# Lecture Notes: Substitutions in a Nanobody Against a DUF1273 Domain-Containing Protein

The target is a bacterial DUF1273 domain-containing protein, and the binder is a nanobody.

Target sequence, numbered sequentially from its first residue: MVRIGVSGHMNITEPTAVKVYDAVRALLAQHDPNEVVGVSCLARGADSVFARAVLDVGGRLEVVLPSRNYRAVKVKPDHAAEFDALVERAARVRVMDFDDAGRDAYEAANEAVLGSVDRLVAVWDGAAGQSGGTASVVESARARGLPVDVIWPEGAARAAGKKQ

Starting binder sequence, also numbered sequentially rather than by an antibody scheme: QVQLQESGGGLVQAGGSLRLSCVASGRTESPNLMVWFRQAPGKERKFVAAILLRLTEYAESVKGRFTISRDNAKNTVHLQMNSLKPEDTAVYYCHSQYSSDYPEYWGKGTQVTVSS

The predicted pose of the binder on its target:
Amino acid sequence: MVRIGVSGHMNITEPTAVKVYDAVRALLAQHDPNEVVGVSCLARGADSVFARAVLDVGGRLEVVLPSRNYRAVKVKPDHAAEFDALVERAARVRVMDFDDAGRDAYEAANEAVLGSVDRLVAVWDGAAGQSGGTASVVESARARGLPVDVIWPEGAARAAGKKQ
Amino acid sequence: QVQLQESGGGLVQAGGSLRLSCVASGRTESPNLMVWFRQAPGKERKFVAAILLRLTEYAESVKGRFTISRDNAKNTVHLQMNSLKPEDTAVYYCHSQYSSDYPEYWGKGTQVTVSS
């Protein structure tokens, strides 16, 4: 079993999501699909693209949710259909011990992902970011000695207007 | 158009039980997500319990005392509330989301009052 976590940008463009999906599949193809376990928080963008790729190659999906109310209050209507479809196909769903998804809950979820995986896939433009974002997760993974595969295909872009 | 109607609220002594129901009408399929929220006077609306497909989650303050369940044949969700405390006094709201068309729906609420 190889356990692969994901972290990455939520606000990637649709063309970027297609390129990221293809890159993730190519990375996963280096492993026997029966041995692949993907670990994702199912946020929009990177998390969901990764989760879909894991399932599409025949791997197992495990989900980590930051809070008990996450689906009810943090999953927007335009992401809800994809979120629900992925949760339904997940082999396991773990919910962090928080009622609400605040900064501490997101950090706990990230630490739970990193503590349960052998390597990290980061969908990340390489920029230093705000606390708790992709850059921080990559830094934490590297400090733990986890291999990090950074995916940012040629022509990849983030959507305008950061609303995180 | 989906409508949600809560029922089963009322006045109960501390330690007692109530069973809330929420009936969804206007569609034949069940929503993926059904949630109970509550709002005490002068407070913000707070999460109580959710059922997503077959997964259930509870706020820490109600865990072990409350049970959420659904009857998909009747498009109904229930909240069984046991060992009630005065702190559970609130208006209880039913909330649902369908995965197929993005709208979210809210009930009008049912009052639960727990006397000491």

Every structure and every binding outcome below is computed from predicted models; nothing here was measured.

## Trial 1: E29F/E57M

The parent sequence is the starting binder. E29 sits in CDR1 and has no steady contact with the target. E57 sits in CDR2 and rests against V95, a strand residue of the target.

Once E29F/E57M is made, the binder is predicted to grip the target more loosely than the parent sequence does, so the parent sequence stays. F29 still finds no partner, and M57 keeps its contact with V95. The binder shifts on the target, however. Its V35, F37 and F47 lose contacts with the target's A72, V73 and N69, while L53 reaches D84, Q97 reaches A72, and the backbone of Y98 hydrogen-bonds to R71. The lost nonpolar contacts may outweigh the new ones, but the pair does not show which substitution is responsible.

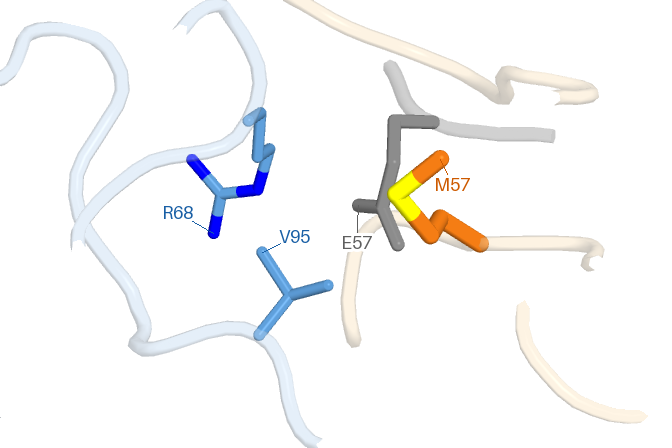
Close-up of E57M with target residues R68 and V95; the old side chain is gray, the new one orange and the target's residues blue. In every panel, a dashed line is a polar contact in that particular model; the text follows the consensus of the predictions, so the two can differ.

## Trial 2: N32F/S99R

N32, in CDR1, hydrogen-bonds to the target's D84, a helix residue, and lies against it. S99, in CDR3, has no steady contact.

N32F/S99R leaves the modelled hold of the binder on the target much looser than that of the parent sequence, which is kept. The model finds no dependable placement for this variant, so its new contacts cannot be read. Both incoming side chains are far bulkier than the ones they replace, and crowding is a possible reason. Neither substitution can be blamed alone.

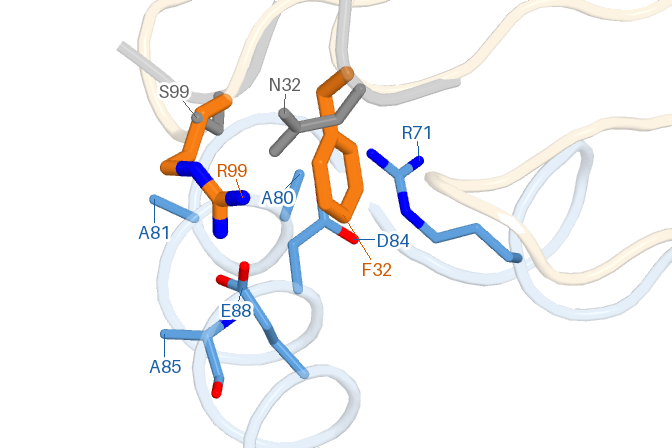
Close-up of N32F/S99R, laid onto the earlier design's pose, with target residues R71, A80, A81, D84, A85 and E88.

## Trial 3: L33F/E57M

L33, in CDR1, lies against the target's helix residues R71 and A72. E57 again starts in contact with the target's V95.

A change is made to the binder: L33F/E57M. The predicted outcome for binding is an improvement, and both substitutions are carried forward into a new parent sequence. F33 covers the same R71 and A72, while M57 leaves V95 and only grazes R68. Elsewhere, F47 gains A72, and L52 gains D84 and V87. In exchange, N32 loses its hydrogen bond and its packing at D84, and V35 loses its packing against A72. The added nonpolar contact from F47 and L52 may explain the gain. E57M also appeared in the weaker pair of Trial 1, so its effect seems to depend on what accompanies it.

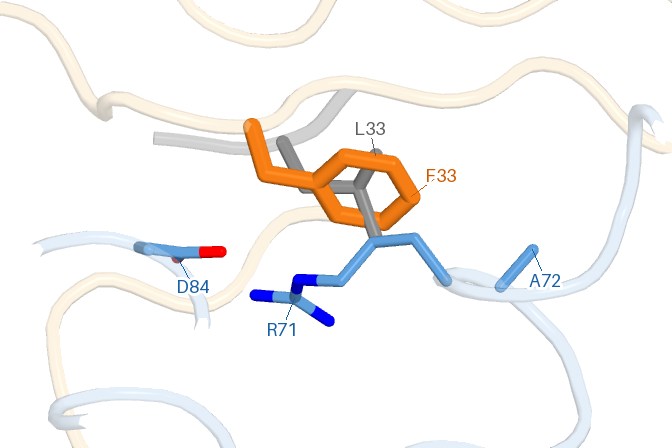
Close-up of L33F with target residues R71, A72 and D84.

## Trial 4: S100V

S100, in CDR3, lightly touches the target's P77 and D78, both in a helix.

Model output for S100V: predicted binding to the target is essentially unaltered, and the parent sequence stays. V100 now makes fuller contact with D78. Valine is nonpolar and D78 is charged, so the extra contact is probably poorly matched and worth little.

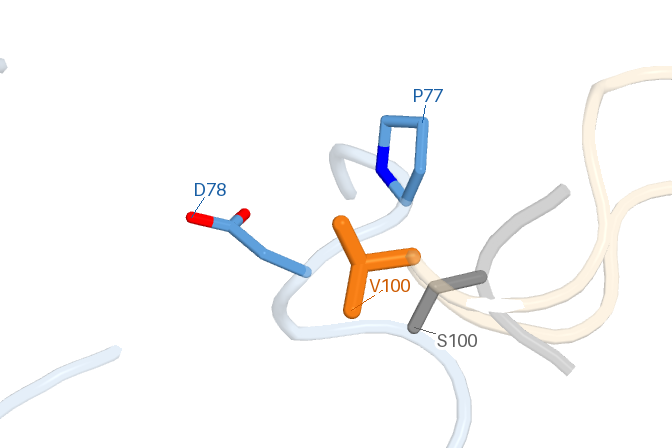
Close-up of S100V with target residues P77 and D78.

## Trial 5: L55F/Y58K

Both positions are in CDR2. L55 rests against the target's V93, in a strand. Y58 makes slight contact with R68 and D99, in loops.

Flag on L55F/Y58K: a large predicted affinity loss. Neither substitution is kept. On paper, several contacts look richer: F55 reaches V87 as well as V93, the backbone of K58 hydrogen-bonds to R68, and the side chain of R54 hydrogen-bonds to the backbone of E88. Against that, F47 loses A72 and L52 loses D84. These contacts do not account for so large a decline, and the pair leaves the cause open.

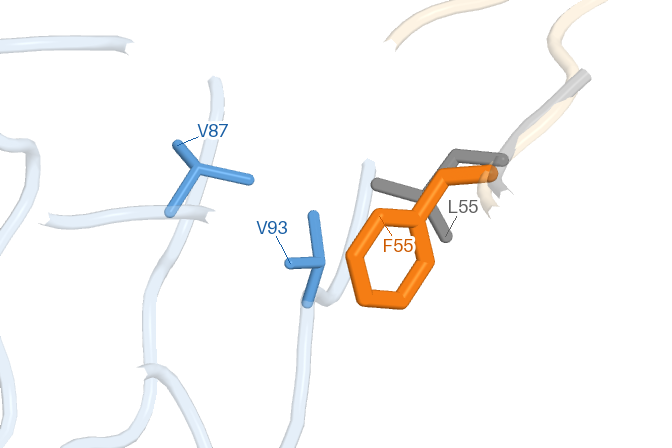
Close-up of L55F with target residues V87 and V93.

## Trial 6: V35W

V35 sits in CDR1 and has only marginal contact with the target's A72.

If V35W is made, binding to the target is likely to be far poorer, according to the prediction. The parent sequence is unchanged. No trustworthy placement emerges for W35, so its contacts remain unknown. Tryptophan is much larger than valine, and the likely reason is that this position lacks room for it.

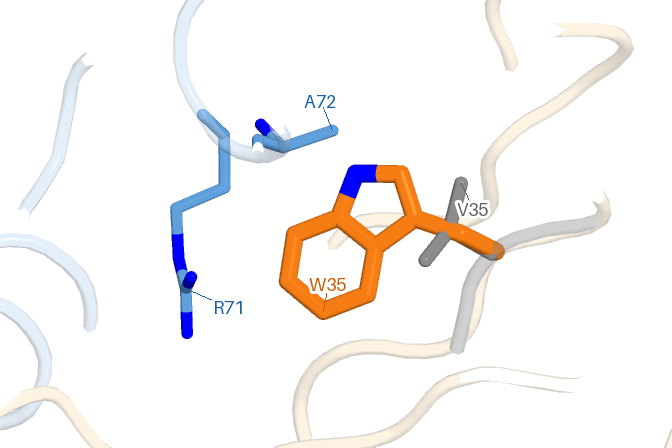
Close-up of V35W, laid onto the earlier design's pose, with target residues R71 and A72.

## Trial 7: Q97L/S99I

Both positions are in CDR3. Q97 lies against the target's P77, and S99 lightly touches the same residue.

Once Q97L/S99I is made, the binder is predicted to grip the target far more loosely than the parent sequence does, and the pair is dropped. The variant's pose is too uncertain to yield contacts. Q97 hydrogen-bonded to the target's charged R71 in the starting design, and leucine cannot do so. That loss of polarity may contribute, though the two substitutions are not separated.

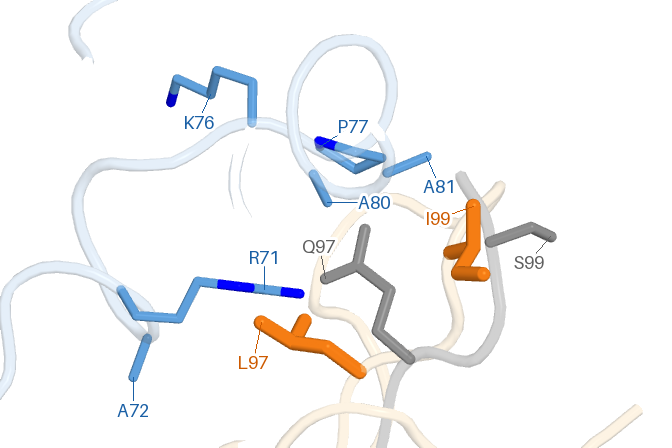
Close-up of Q97L/S99I with target residues R71, A72, K76, P77, A80 and A81.

## Trial 8: R54E

R54, in CDR2, has no steady contact with the target.

R54E leaves the predicted hold of the binder on the target about as it was in the parent sequence, which is retained. E54 also finds no steady partner. The substitution reverses the side chain's charge, but with no contact in either case, that charge probably has little to act on.

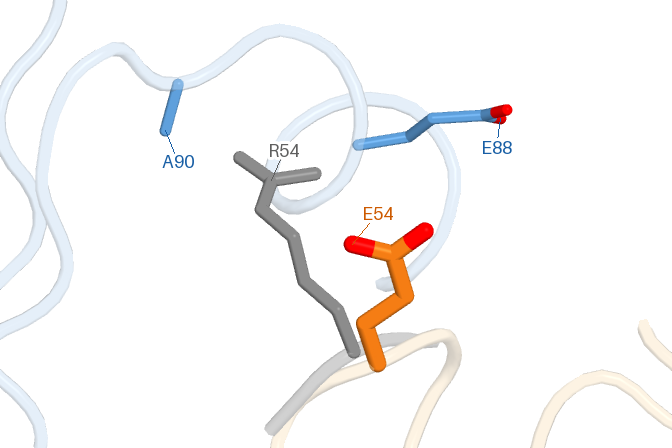
Close-up of R54E with target residues E88 and A90.

## Trial 9: F33W

F33, which entered in Trial 3, lies against R71 and A72 on the target's helix.

A change is made to the binder: F33W. The predicted outcome for binding is a steep decline, and F33 stays. The model does not settle on a reliable placement for W33. Both side chains are aromatic, so the likelier problem is size: tryptophan is larger and may not fit here.

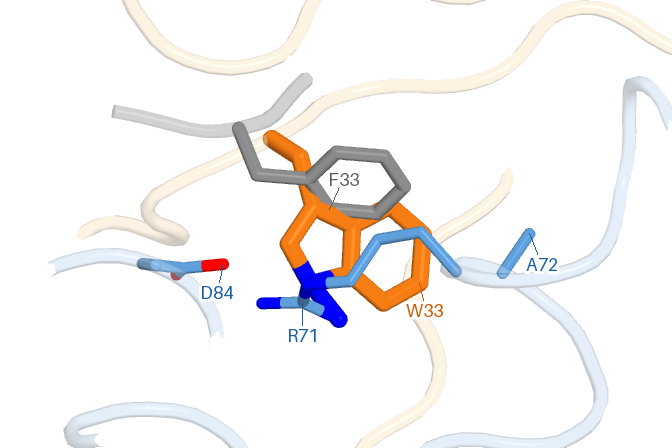
Close-up of F33W with target residues R71, A72 and D84.

## Trial 10: R54G/Y102E

R54, in CDR2, and Y102, in CDR3, both lack steady contact with the target in the parent sequence.

Model output for R54G/Y102E: predicted binding to the target is impaired, and the parent sequence stands. G54 and E102 also make no steady contact, so the contacts do not explain the loss. R54E was neutral by itself, but glycine is a different replacement, and this pair cannot assign the cost to either position.

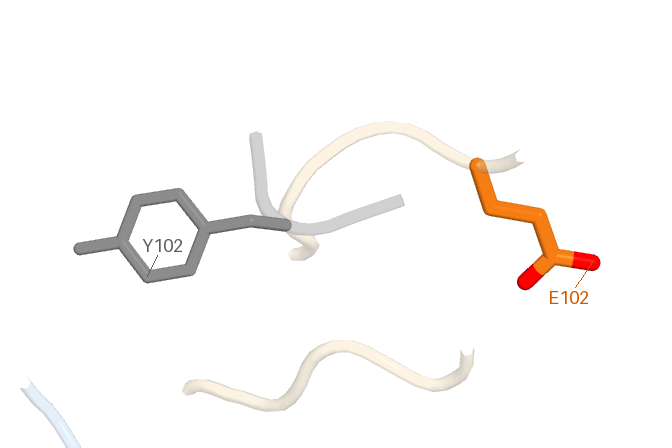
Close-up of Y102E, with the old binder laid onto the new pose and no target residue close enough to be drawn.

## Trial 11: F33W/Y102F

F33 still lies against the target's R71 and A72, and Y102 still has no steady partner.

Flag on F33W/Y102F: a large predicted affinity loss. The pair is not adopted. Once more the modelled placement is too unsure for contacts to be read. The result agrees with F33W alone, so the bulk of tryptophan remains a reasonable suspect. Y102F, which removes only a hydroxyl group, does not rescue it.

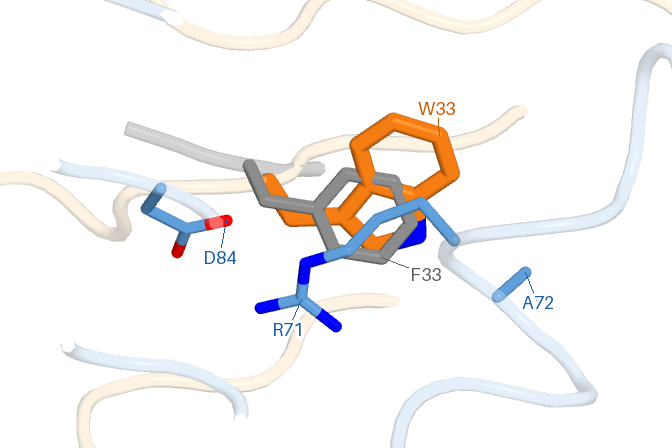
Close-up of F33W with target residues R71, A72 and D84.

## Trial 12: Q97D

Q97, in CDR3, rests against the target's P77.

If Q97D is made, binding to the target is likely to be better, according to the prediction, and the substitution joins the parent sequence. The binder's D97 now forms a salt bridge with the target's R71, while F47 loses its contact with A72. Opposite charges attract, which probably explains the gain. Because this substitution was made alone, the improvement can be assigned to it.

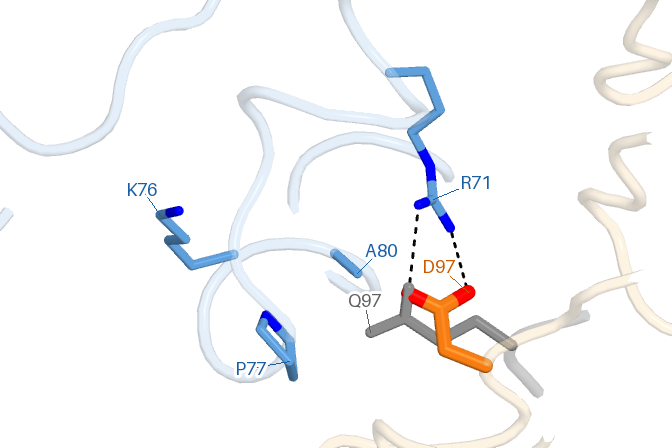
Close-up of Q97D with target residues R71, K76, P77 and A80.

## Trial 13: N32L/P103G

N32, in CDR1, by now has only a faint contact with the target's D84. P103, in CDR3, has no steady contact.

Once N32L/P103G is made, the binder is predicted to grip the target more tightly than the parent sequence does, and both substitutions are carried forward. L32 still only skims D84, and G103 touches nothing steadily. The one clear gain is elsewhere, where F47 recovers A72. That nonpolar contact may help, but it is thin evidence, and the pair does not show which substitution matters.

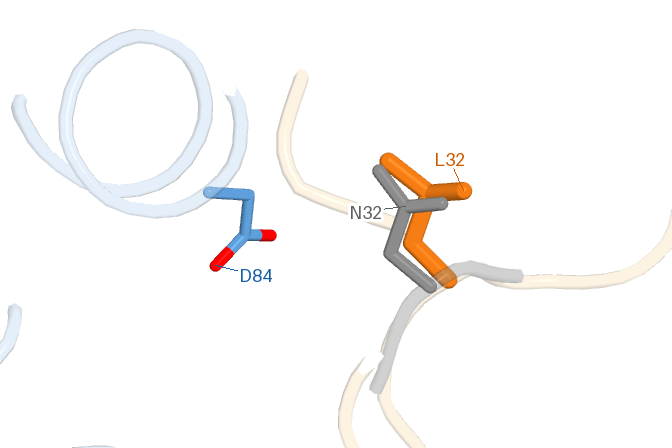
Close-up of N32L with target residue D84.

## Trial 14: F33G/Y102D

F33 lies against the target's R71 and A72. Y102, in CDR3, now rests against P77 and D78.

F33G/Y102D leaves the predicted hold of the binder on the target much looser than that of the parent sequence, which is kept. No dependable pose is available for the variant. Both substitutions remove a large aromatic side chain that was in contact with the target, and this shared loss is a likely reason, though its two parts cannot be weighed separately.

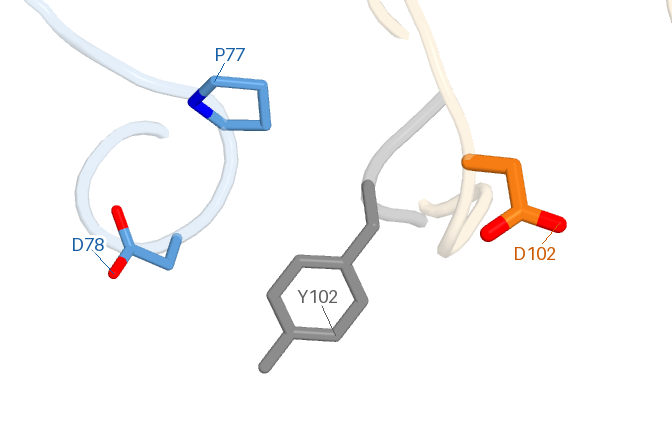
Close-up of Y102D, laid onto the earlier design's pose, with target residues P77 and D78.

## Trial 15: L53S

L53, in CDR2, lies against V87 and E88 on the target.

A change is made to the binder: L53S. The predicted outcome for binding is no real change, and L53 remains. S53 gives up V87 but hydrogen-bonds to E88 and stays against it, while L32 settles against D84. A polar contact gained probably offsets a nonpolar one lost.

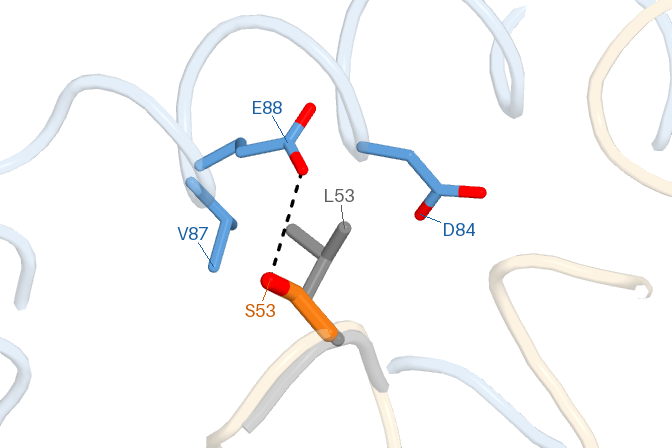
Close-up of L53S with target residues D84, V87 and E88.

## Trial 16: Y58E/S99W

In CDR2, the backbone of Y58 hydrogen-bonds to the target's R68. In CDR3, S99 hydrogen-bonds to R71 and D84 and lies against A80 and A81.

Model output for Y58E/S99W: predicted binding to the target is about unaltered, and the parent sequence stays. This is surprising, because W99 has no steady contact, E58 only skims R68 and D99, and F47 loses A72. M57 does regain V95, but K63 now sits near R68, which carries the same charge. The contacts do not clearly explain why binding holds up.

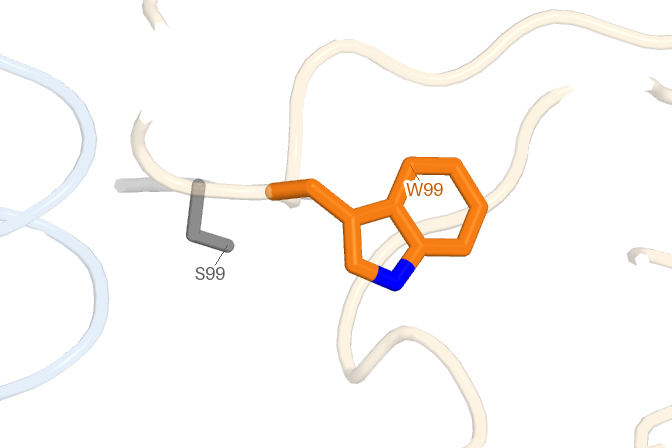
Close-up of S99W, with the old binder laid onto the new pose and no target residue close enough to be drawn.

## Trial 17: F33L/Y58R

F33 lies against the target's R71 and A72, and the backbone of Y58 hydrogen-bonds to R68.

Flag on F33L/Y58R: a possible no-op for affinity, by prediction. The parent sequence is retained. L33 keeps R71 but loses A72, and R58 has only slight contact with R68 and D99. L32 gains D84 as L52 gives it up. Leucine is still nonpolar and still covers R71, which may be enough to preserve the hold.

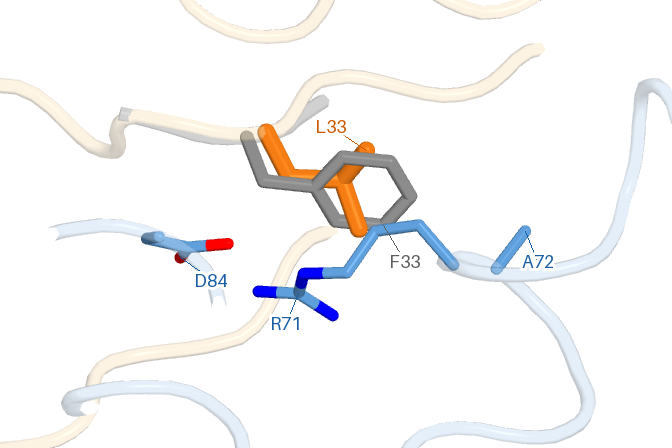
Close-up of F33L with target residues R71, A72 and D84.

## The Best Design

The overall best is the parent sequence established in Trial 13. It carries N32L, L33F, E57M, Q97D and P103G, and it is predicted to bind far better than the starting binder.

Best binder sequence: QVQLQESGGGLVQAGGSLRLSCVASGRTESPLFMVWFRQAPGKERKFVAAILLRLTMYAESVKGRFTISRDNAKNTVHLQMNSLKPEDTAVYYCHSDYSSDYGEYWGKGTQVTVSS

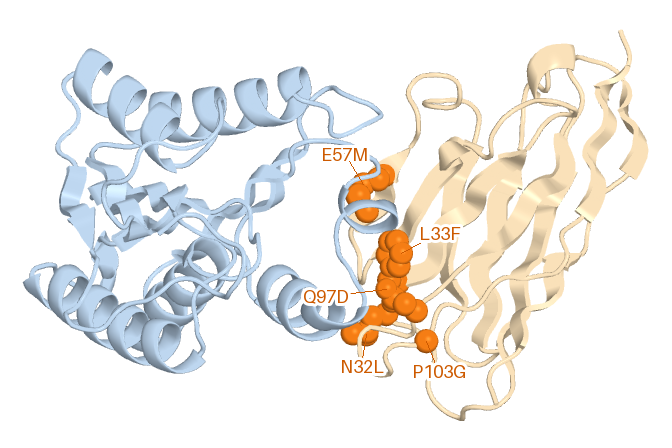
The whole final complex, with the target pale blue, the binder pale orange and the side chains that differ from the start shown as orange spheres.

## What This Target Wants From a Binder

The predictions favor a nonpolar surface laid along the target's helices, with charged partners for its arginines.

At binder position 33, they favor a mid-sized nonpolar side chain against R71 and A72. Phenylalanine serves well and leucine appears comparable, although it was tried only alongside Y58R. Tryptophan is best avoided, and glycine looks poor, though it was tested only with Y102D. Position 35 favors a small side chain such as valine over tryptophan. F37, F47 and L52 supply further nonpolar contact and were never varied. Position 53 is more tolerant, since leucine and serine come out alike.

Position 97 gives the clearest lesson: aspartate, paired with the target's R71, is favored over glutamine. E60, in the framework, similarly pairs with R68. It was never varied, but keeping it is sensible.

Other positions call for caution. S99 makes good contacts in the best design, yet tryptophan there, paired with Y58E, costs nothing by prediction, while arginine and isoleucine appear only in losing pairs. At 58, glutamate and arginine each sit in a neutral pair and lysine in a losing one, so no simple charge rule holds. Y102 touches P77 and D78 in the best design, and acidic replacements there appear only in losing pairs. Finally, a new side chain with no partner on the target offers no visible reason to expect a gain.